Client: The target is the cyclic di-GMP receptor atypical PilZ domain-containing protein from Chitinimonas, with this sequence: MAAALSIDLDLPLAWLHAAPPPGTDGVLLLRVLALLEAAPPHLDDEDGPEALRWQALEARVDLTLQLLGQLLARGEPLPPTRPLVLHGGGASWLAATALPVGDVGTLVLHLSPRIPQPLYLSAHIDSCLAEAGGWRVNCSFQHLDAELQDWLEKTIFRRHRREIFERKHPHDD

The starting minibinder is: SQEEAEEELEELLDQFEKQVDEWLKLIKELKEEYKKEEKKNGGNPDDPEEKEIFAMEFLEALEQFIEKAFKRMKEKRERREKR

This is the structural model for those sequences.
Amino acid sequence: MAAALSIDLDLPLAWLHAAPPPGTDGVLLLRVLALLEAAPPHLDDEDGPEALRWQALEARVDLTLQLLGQLLARGEPLPPTRPLVLHGGGASWLAATALPVGDVGTLVLHLSPRIPQPLYLSAHIDSCLAEAGGWRVNCSFQHLDAELQDWLEKTIFRRHRREIFERKHPHDD
Amino acid sequence: SQEEAEEELEELLDQFEKQVDEWLKLIKELKEEYKKEEKKNGGNPDDPEEKEIFAMEFLEALEQFIEKAFKRMKEKRERREKR
Repeated sequence: MAAALSIDLDLPLAWLHAAPPPGTDGVLLLRVLALLEAAPPHLDDEDGPEALRWQALEARVDLTLQLLGQLLARGEPLPPTRPLVLHGGGASWLAATALPVGDVGTLVLHLSPRIPQPLYLSAHIDSCLAEAGGWRVNCSFQHLDAELQDWLEKTIFRRHRREIFERKHPHDD
Repeated sequence: SQEEAEEELEELLDQFEKQVDEWLKLIKELKEEYKKEEKKNGGNPDDPEEKEIFAMEFLEALEQFIEKAFKRMKEKRERREKR
């Protein structure tokens, strides 16, 4: 029997006592995240003209995303960063305040400082137990369509592989 | 002041629109360059190289994301103007 893959993260996150906002596209966000996190295909010369052109494109994309973030949020601060265990079916995190067991709402995850939109995941609070430093909250995701579920699992897998790589090469960012 | 805040918002909108225009122009140029290189090198368009696949997926996803975000920004401004 195989256990579900999970990853330990430290992310700005919040719980909304409401459904996800309309008009958010989690799949597109996760596709963009995947591409921003992917290494470009092998380049023979990282200082050559092609690599410099990709760097220039990425810099303009980052600036555009930063400006978009300022326009949409008008500089609203991120929620506090919390330790989180994330898997395809749910999440567990250390919250500052207790949450009602049985609540149905939205887990809001800020997956990257490079992307000004968070991921919104419908979820159910399964448990909330007092723990040193706060409250251990566990939730199960609800009503994720198949495509969003698939991209979430791909994102977890990609982040897991990156974590393994960084442990072997701690000075290679 | 309110006047200073409005001027800062207008400047931010101008900077955003400028960067979106430049970004989309650069993407268009890059797409055309990869098209030329594929043709010149005699590449098989039915079996493209990994570099070409990544570049096309990257450019396409980013275009979609920016266009969608731009649409959301325009809708947000239209709602404010109606009020």

Consultant: All structures and outcomes here are computed rather than measured, with each effect drawn from a comparison of how predicted interfaces score.

Client: What does E33I do in the binder's first helix?

Consultant: Predicted affinity is essentially unchanged, so the parent stays. E33 lies against target R53 and forms a salt bridge with it, whereas isoleucine only grazes P49 and R53. Binder E29 picks up a bridge to R53, which may compensate.

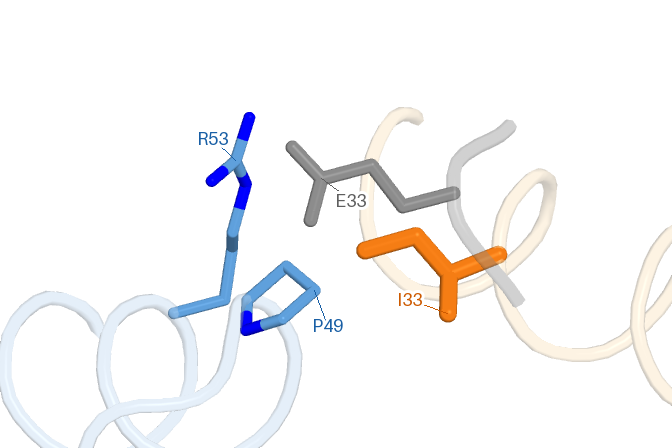
E33I beside target P49 and R53, with the old side chain gray, the new one orange and target residues blue. The close-ups each come from a single predicted structure, whose polar contacts are dashed; the description keeps to bonds found in a majority of the models.

Client: And L26Q, on the same helix?

Consultant: This mutant is predicted to bind more weakly and is set aside. L26 rests on target L57, and a polar amide is probably a poor partner for that leucine. The mutant cannot be placed reliably, so its contacts are unknown.

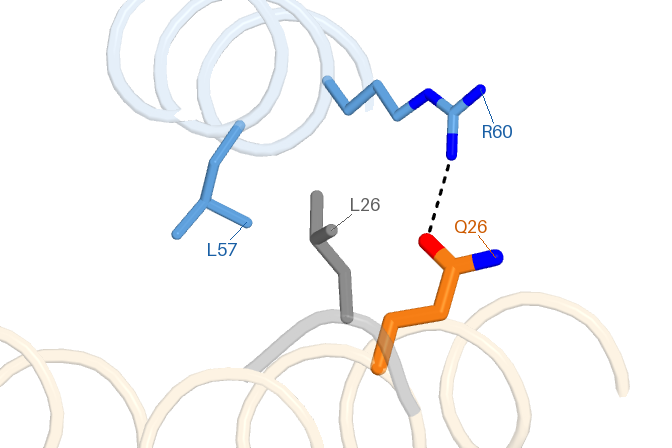
L26Q with target L57 and R60.

Client: How does L62Y fare in the second helix?

Consultant: It is inferior by the score, and the parent stands. L62 meets target V61 in a nonpolar contact. Tyrosine's larger ring and hydroxyl may not fit there, though the modelled complex is too uncertain to show it.

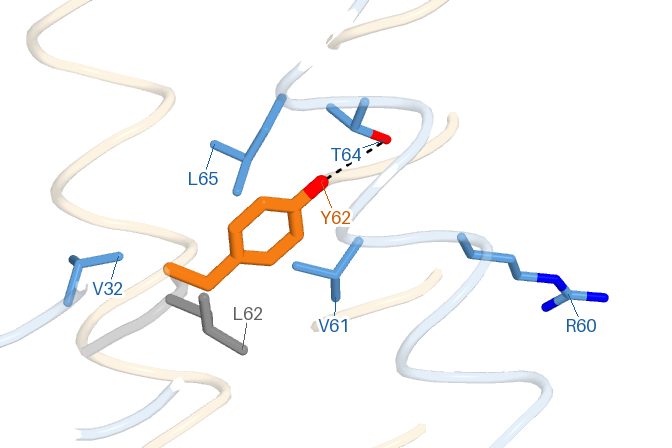
L62Y among target V32, R60, V61, T64 and L65.

Client: What about W23L in the first helix?

Consultant: It gives a large predicted gain and becomes the parent. Tryptophan lies across target L57, R60 and V61. Leucine keeps R60 and V61 but exchanges L57 for T64. I infer that a smaller, branched hydrophobic side chain seats more comfortably against this target helix.

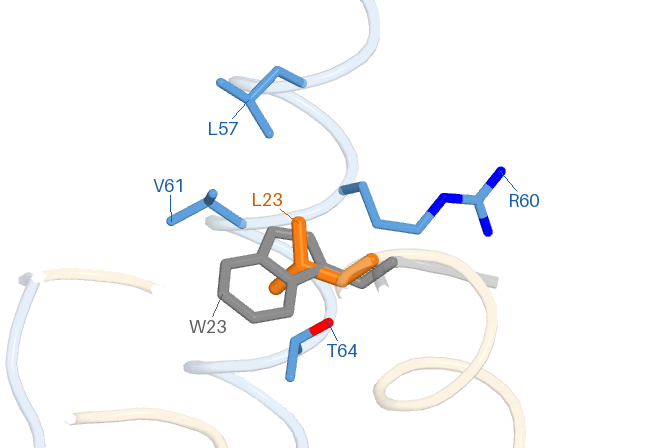
W23L with target L57, R60, V61 and T64.

Client: With L23 in place, what does Q19M do?

Consultant: Predicted affinity decreases sharply, so Q19 stays. Glutamine hydrogen-bonds to target R60 and touches L63 and L67. Methionine contacts L63 and T64 without that bond, while binder E22 and L23 lose their packing against R60. The site may prefer a polar side chain.

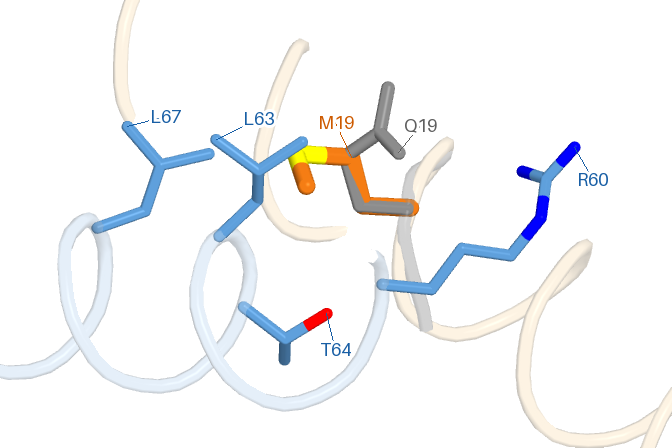
Q19M with target R60, L63, T64 and L67.

Client: What happens with L23F?

Consultant: It is expected to reduce affinity greatly, and leucine is retained. No trustworthy arrangement emerges to compare with leucine's fit against target R60, V61 and T64. Since tryptophan also trails leucine, aromatic rings seem ill suited to this space.

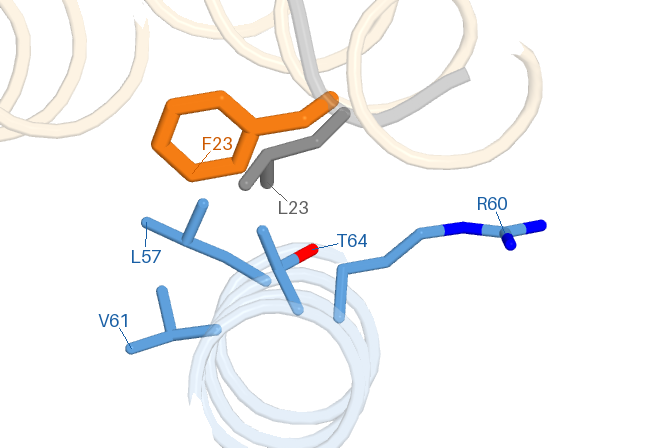
L23F with target L57, R60, V61 and T64.

Client: And Q19S together with R72Q, one edit in each helix?

Consultant: The pair is superior by the score and forms the new parent. S19 gives up glutamine's contacts with target R60, L63 and L67 to nestle against T64 and hydrogen-bond to it. R72 only brushes target L72 and Q117, whereas Q72 hydrogen-bonds to the backbone of G23.

Binder K68 also bonds to that backbone, losing its salt bridge with target D25, and binder E22 gains a bridge to R60. The new polar pairings may explain the improvement, but neither edit can be credited alone.

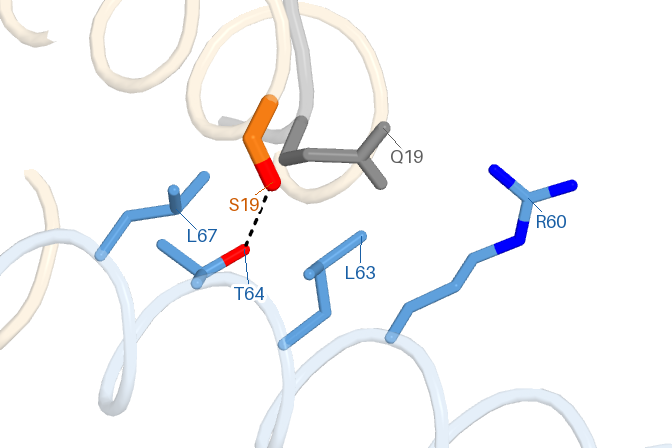
Q19S with target R60, L63, T64 and L67.

Client: What comes of F58Y with F65L, both in the second helix?

Consultant: A large predicted loss, so neither is carried forward. Y58 keeps phenylalanine's contacts with target L35, L36 and W54 and adds L57. F65 spans target L28, L29, V32, I115 and Q117, but leucine reaches only L28 and V32. That shrunken coverage is a plausible cause, although this mutant cannot separate the edits.

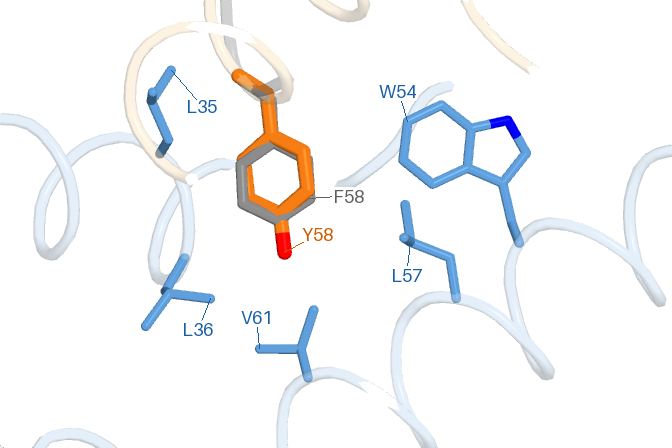
F58Y with target L35, L36, W54, L57 and V61.

Client: How about A69F, further along that helix?

Consultant: Predicted affinity decreases, and alanine stays. A69 makes only glancing contact with target L68 and Q117, and phenylalanine presses against both. However, binder F65 loses Q117, F58 loses L36, and Q72 loses its bond to G23. The added bulk may unsettle its neighbours more than it helps.

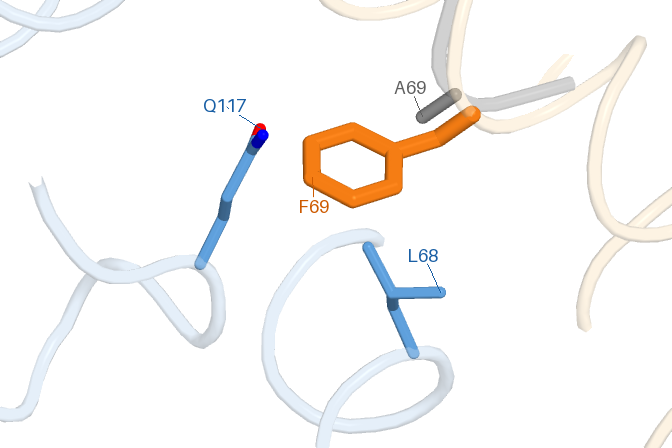
A69F with target L68 and Q117.

Client: What does E33M do?

Consultant: The mutant is level with the parent by the score and is not adopted. Methionine trades the salt bridge with target R53 for packing against target E50 and R53. Together with E33I, this suggests that the charge at binder position 33 is dispensable.

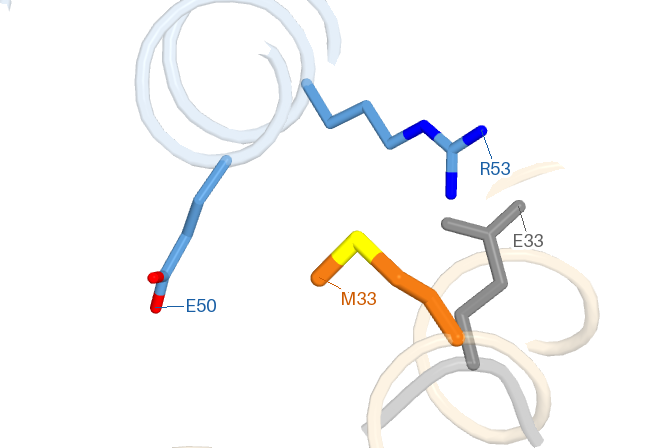
E33M with target E50 and R53.

Client: And F65L by itself?

Consultant: It is predicted to bind far more weakly, so F65 remains. Leucine still touches target L28, L29 and V32 but falls short of I115 and Q117. Binder F54 and F58 also lose contact with target L35 and L36, respectively. The ring appears to bridge the target's helix and loop while steadying nearby packing, and its removal is enough to account for the paired mutant's setback.

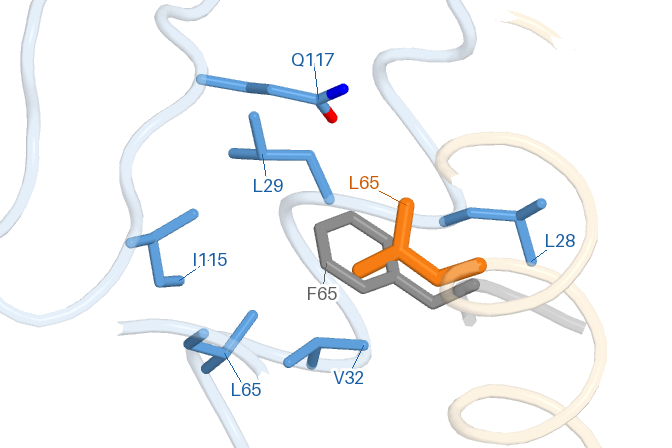
F65L among target L28, L29, V32, L65, I115 and Q117.

Client: What about K51R combined with A69G, in the second helix?

Consultant: This mutant is far inferior by the score and is dropped. R51 keeps lysine's salt bridge with target E50, adding contact with P41 and a hydrogen bond to the H42 backbone. G69, like alanine, scarcely meets target L68 and Q117. Those contacts do not explain the result. Glycine may weaken the helix, and binder E37 now sits near the like-charged target E50, but the blame cannot be assigned.

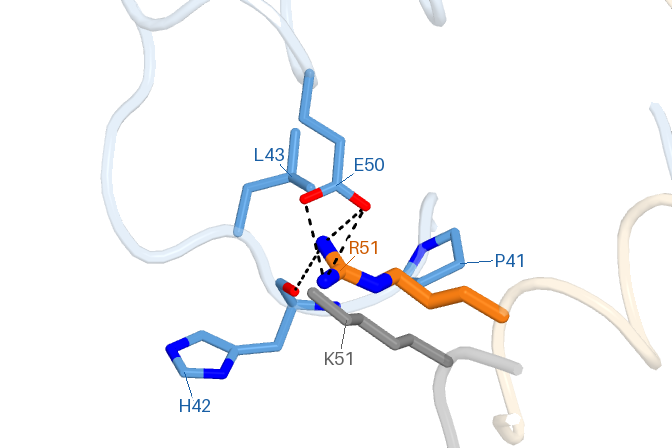
K51R with target P41, H42, L43 and E50.

Client: How do L23K and E50Q fare together?

Consultant: They are expected to reduce affinity greatly, and the parent is kept. Binder E50, in the second helix, only skims target H42, while L23 sits against R60, V61 and T64. Lysine would bring positive charge to a hydrophobic contact beside an arginine, making it the likelier cause. That remains an inference, since the edits come together and the mutant's placement is unreliable.

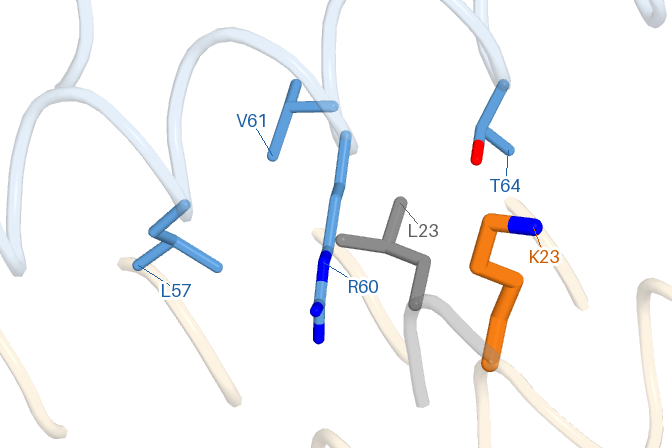
L23K with target L57, R60, V61 and T64.

Client: What does F58Y do alone?

Consultant: There is no appreciable predicted change, so F58 stays. Tyrosine holds on to target L35 but loses L36 and W54, while binder L26 gains contact with A56. Either ring seems acceptable, which again points to F65L as the trouble when those two edits are paired.

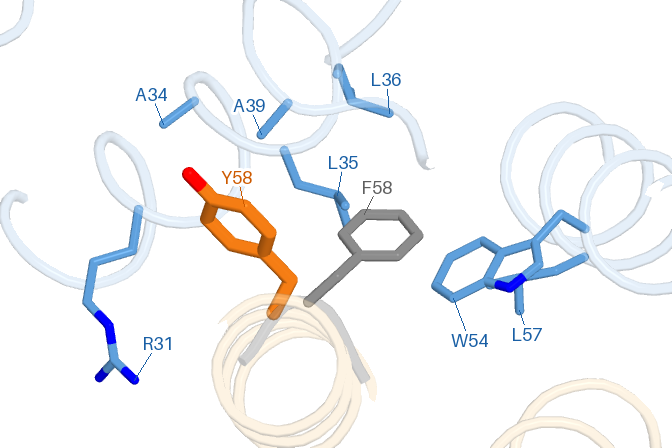
F58Y with nearby target residues including L35, L36, W54 and L57.

Client: And E50A with Q64E, in the second helix?

Consultant: Predicted affinity holds about steady, and neither edit is taken up. A50 loses the faint touch on target H42. E64 lies against target L28 as glutamine does, but brings negative charge near D25. Binder K68 regains its salt bridge with D25, perhaps offsetting that repulsion and the loss of both hydrogen bonds to target G23.

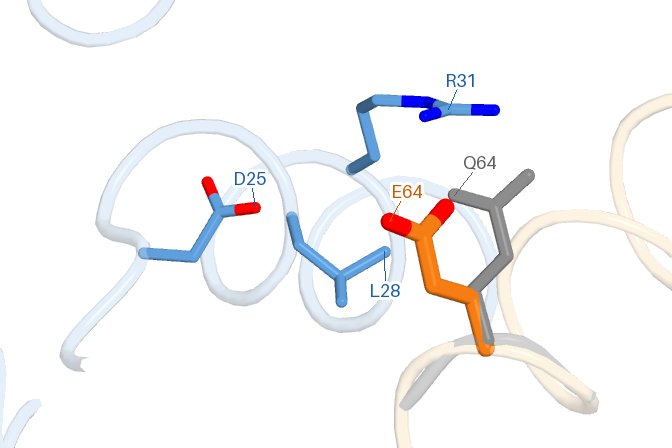
Q64E with target D25, L28 and R31.

Client: What about E29W in the first helix?

Consultant: It is neither a predicted gain nor a loss, leaving the parent in place. Glutamate hardly reaches target R53, whereas tryptophan lies against it, but binder E33 loses its salt bridge to that arginine. One interaction may simply replace the other.

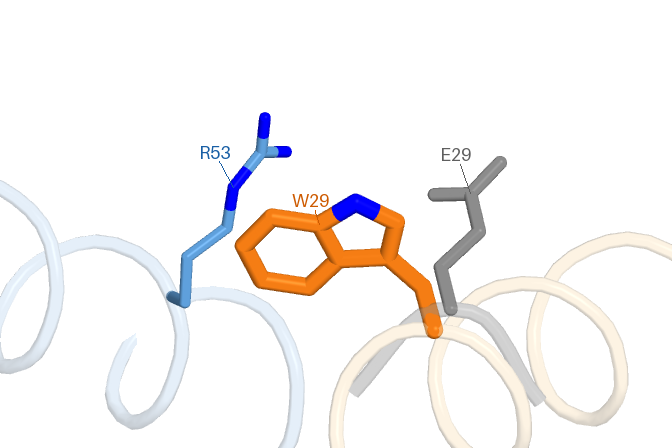
E29W beside target R53.

Client: Which design is best overall?

Consultant: The one carrying W23L, Q19S and R72Q. It has a confidently modelled interface and is predicted to bind far more tightly than the start. Its sequence is: SQEEAEEELEELLDQFEKSVDELLKLIKELKEEYKKEEKKNGGNPDDPEEKEIFAMEFLEALEQFIEKAFKQMKEKRERREKR

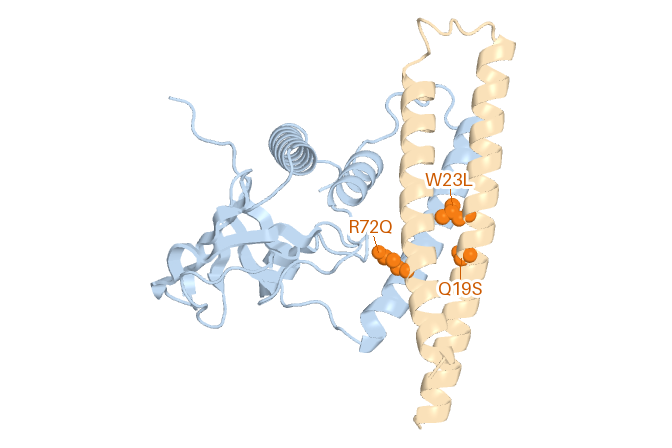
The final complex, with the target pale blue, the binder pale orange and side chains that differ from the start as orange spheres.

Client: What does this target want from a binder?

Consultant: The predictions favor two helices presenting hydrophobic side chains of the right size. On the first, leucine at 23 fits against target R60, V61 and T64, and leucine at 26 covers L57. Binder L12, L13 and F16 cover the patch around target L71, though no edit tests them. On the second, F65 reaches from target L28 and V32 to I115 and Q117, L62 meets V61, and position 58 accepts phenylalanine or tyrosine.

Among polar contacts, the predictions favor S19 and Q72 as a pair, hydrogen-bonding to target T64 and the G23 backbone. Binder positions 29 and 33, near target R53, tolerate the substitutions tried without a predicted benefit.

They disfavor aromatic rings at 23, methionine at 19, glutamine at 26, tyrosine at 62, leucine at 65 and phenylalanine at 69. Lysine at 23 and glycine at 69 are also suspect, though each appears only alongside another edit.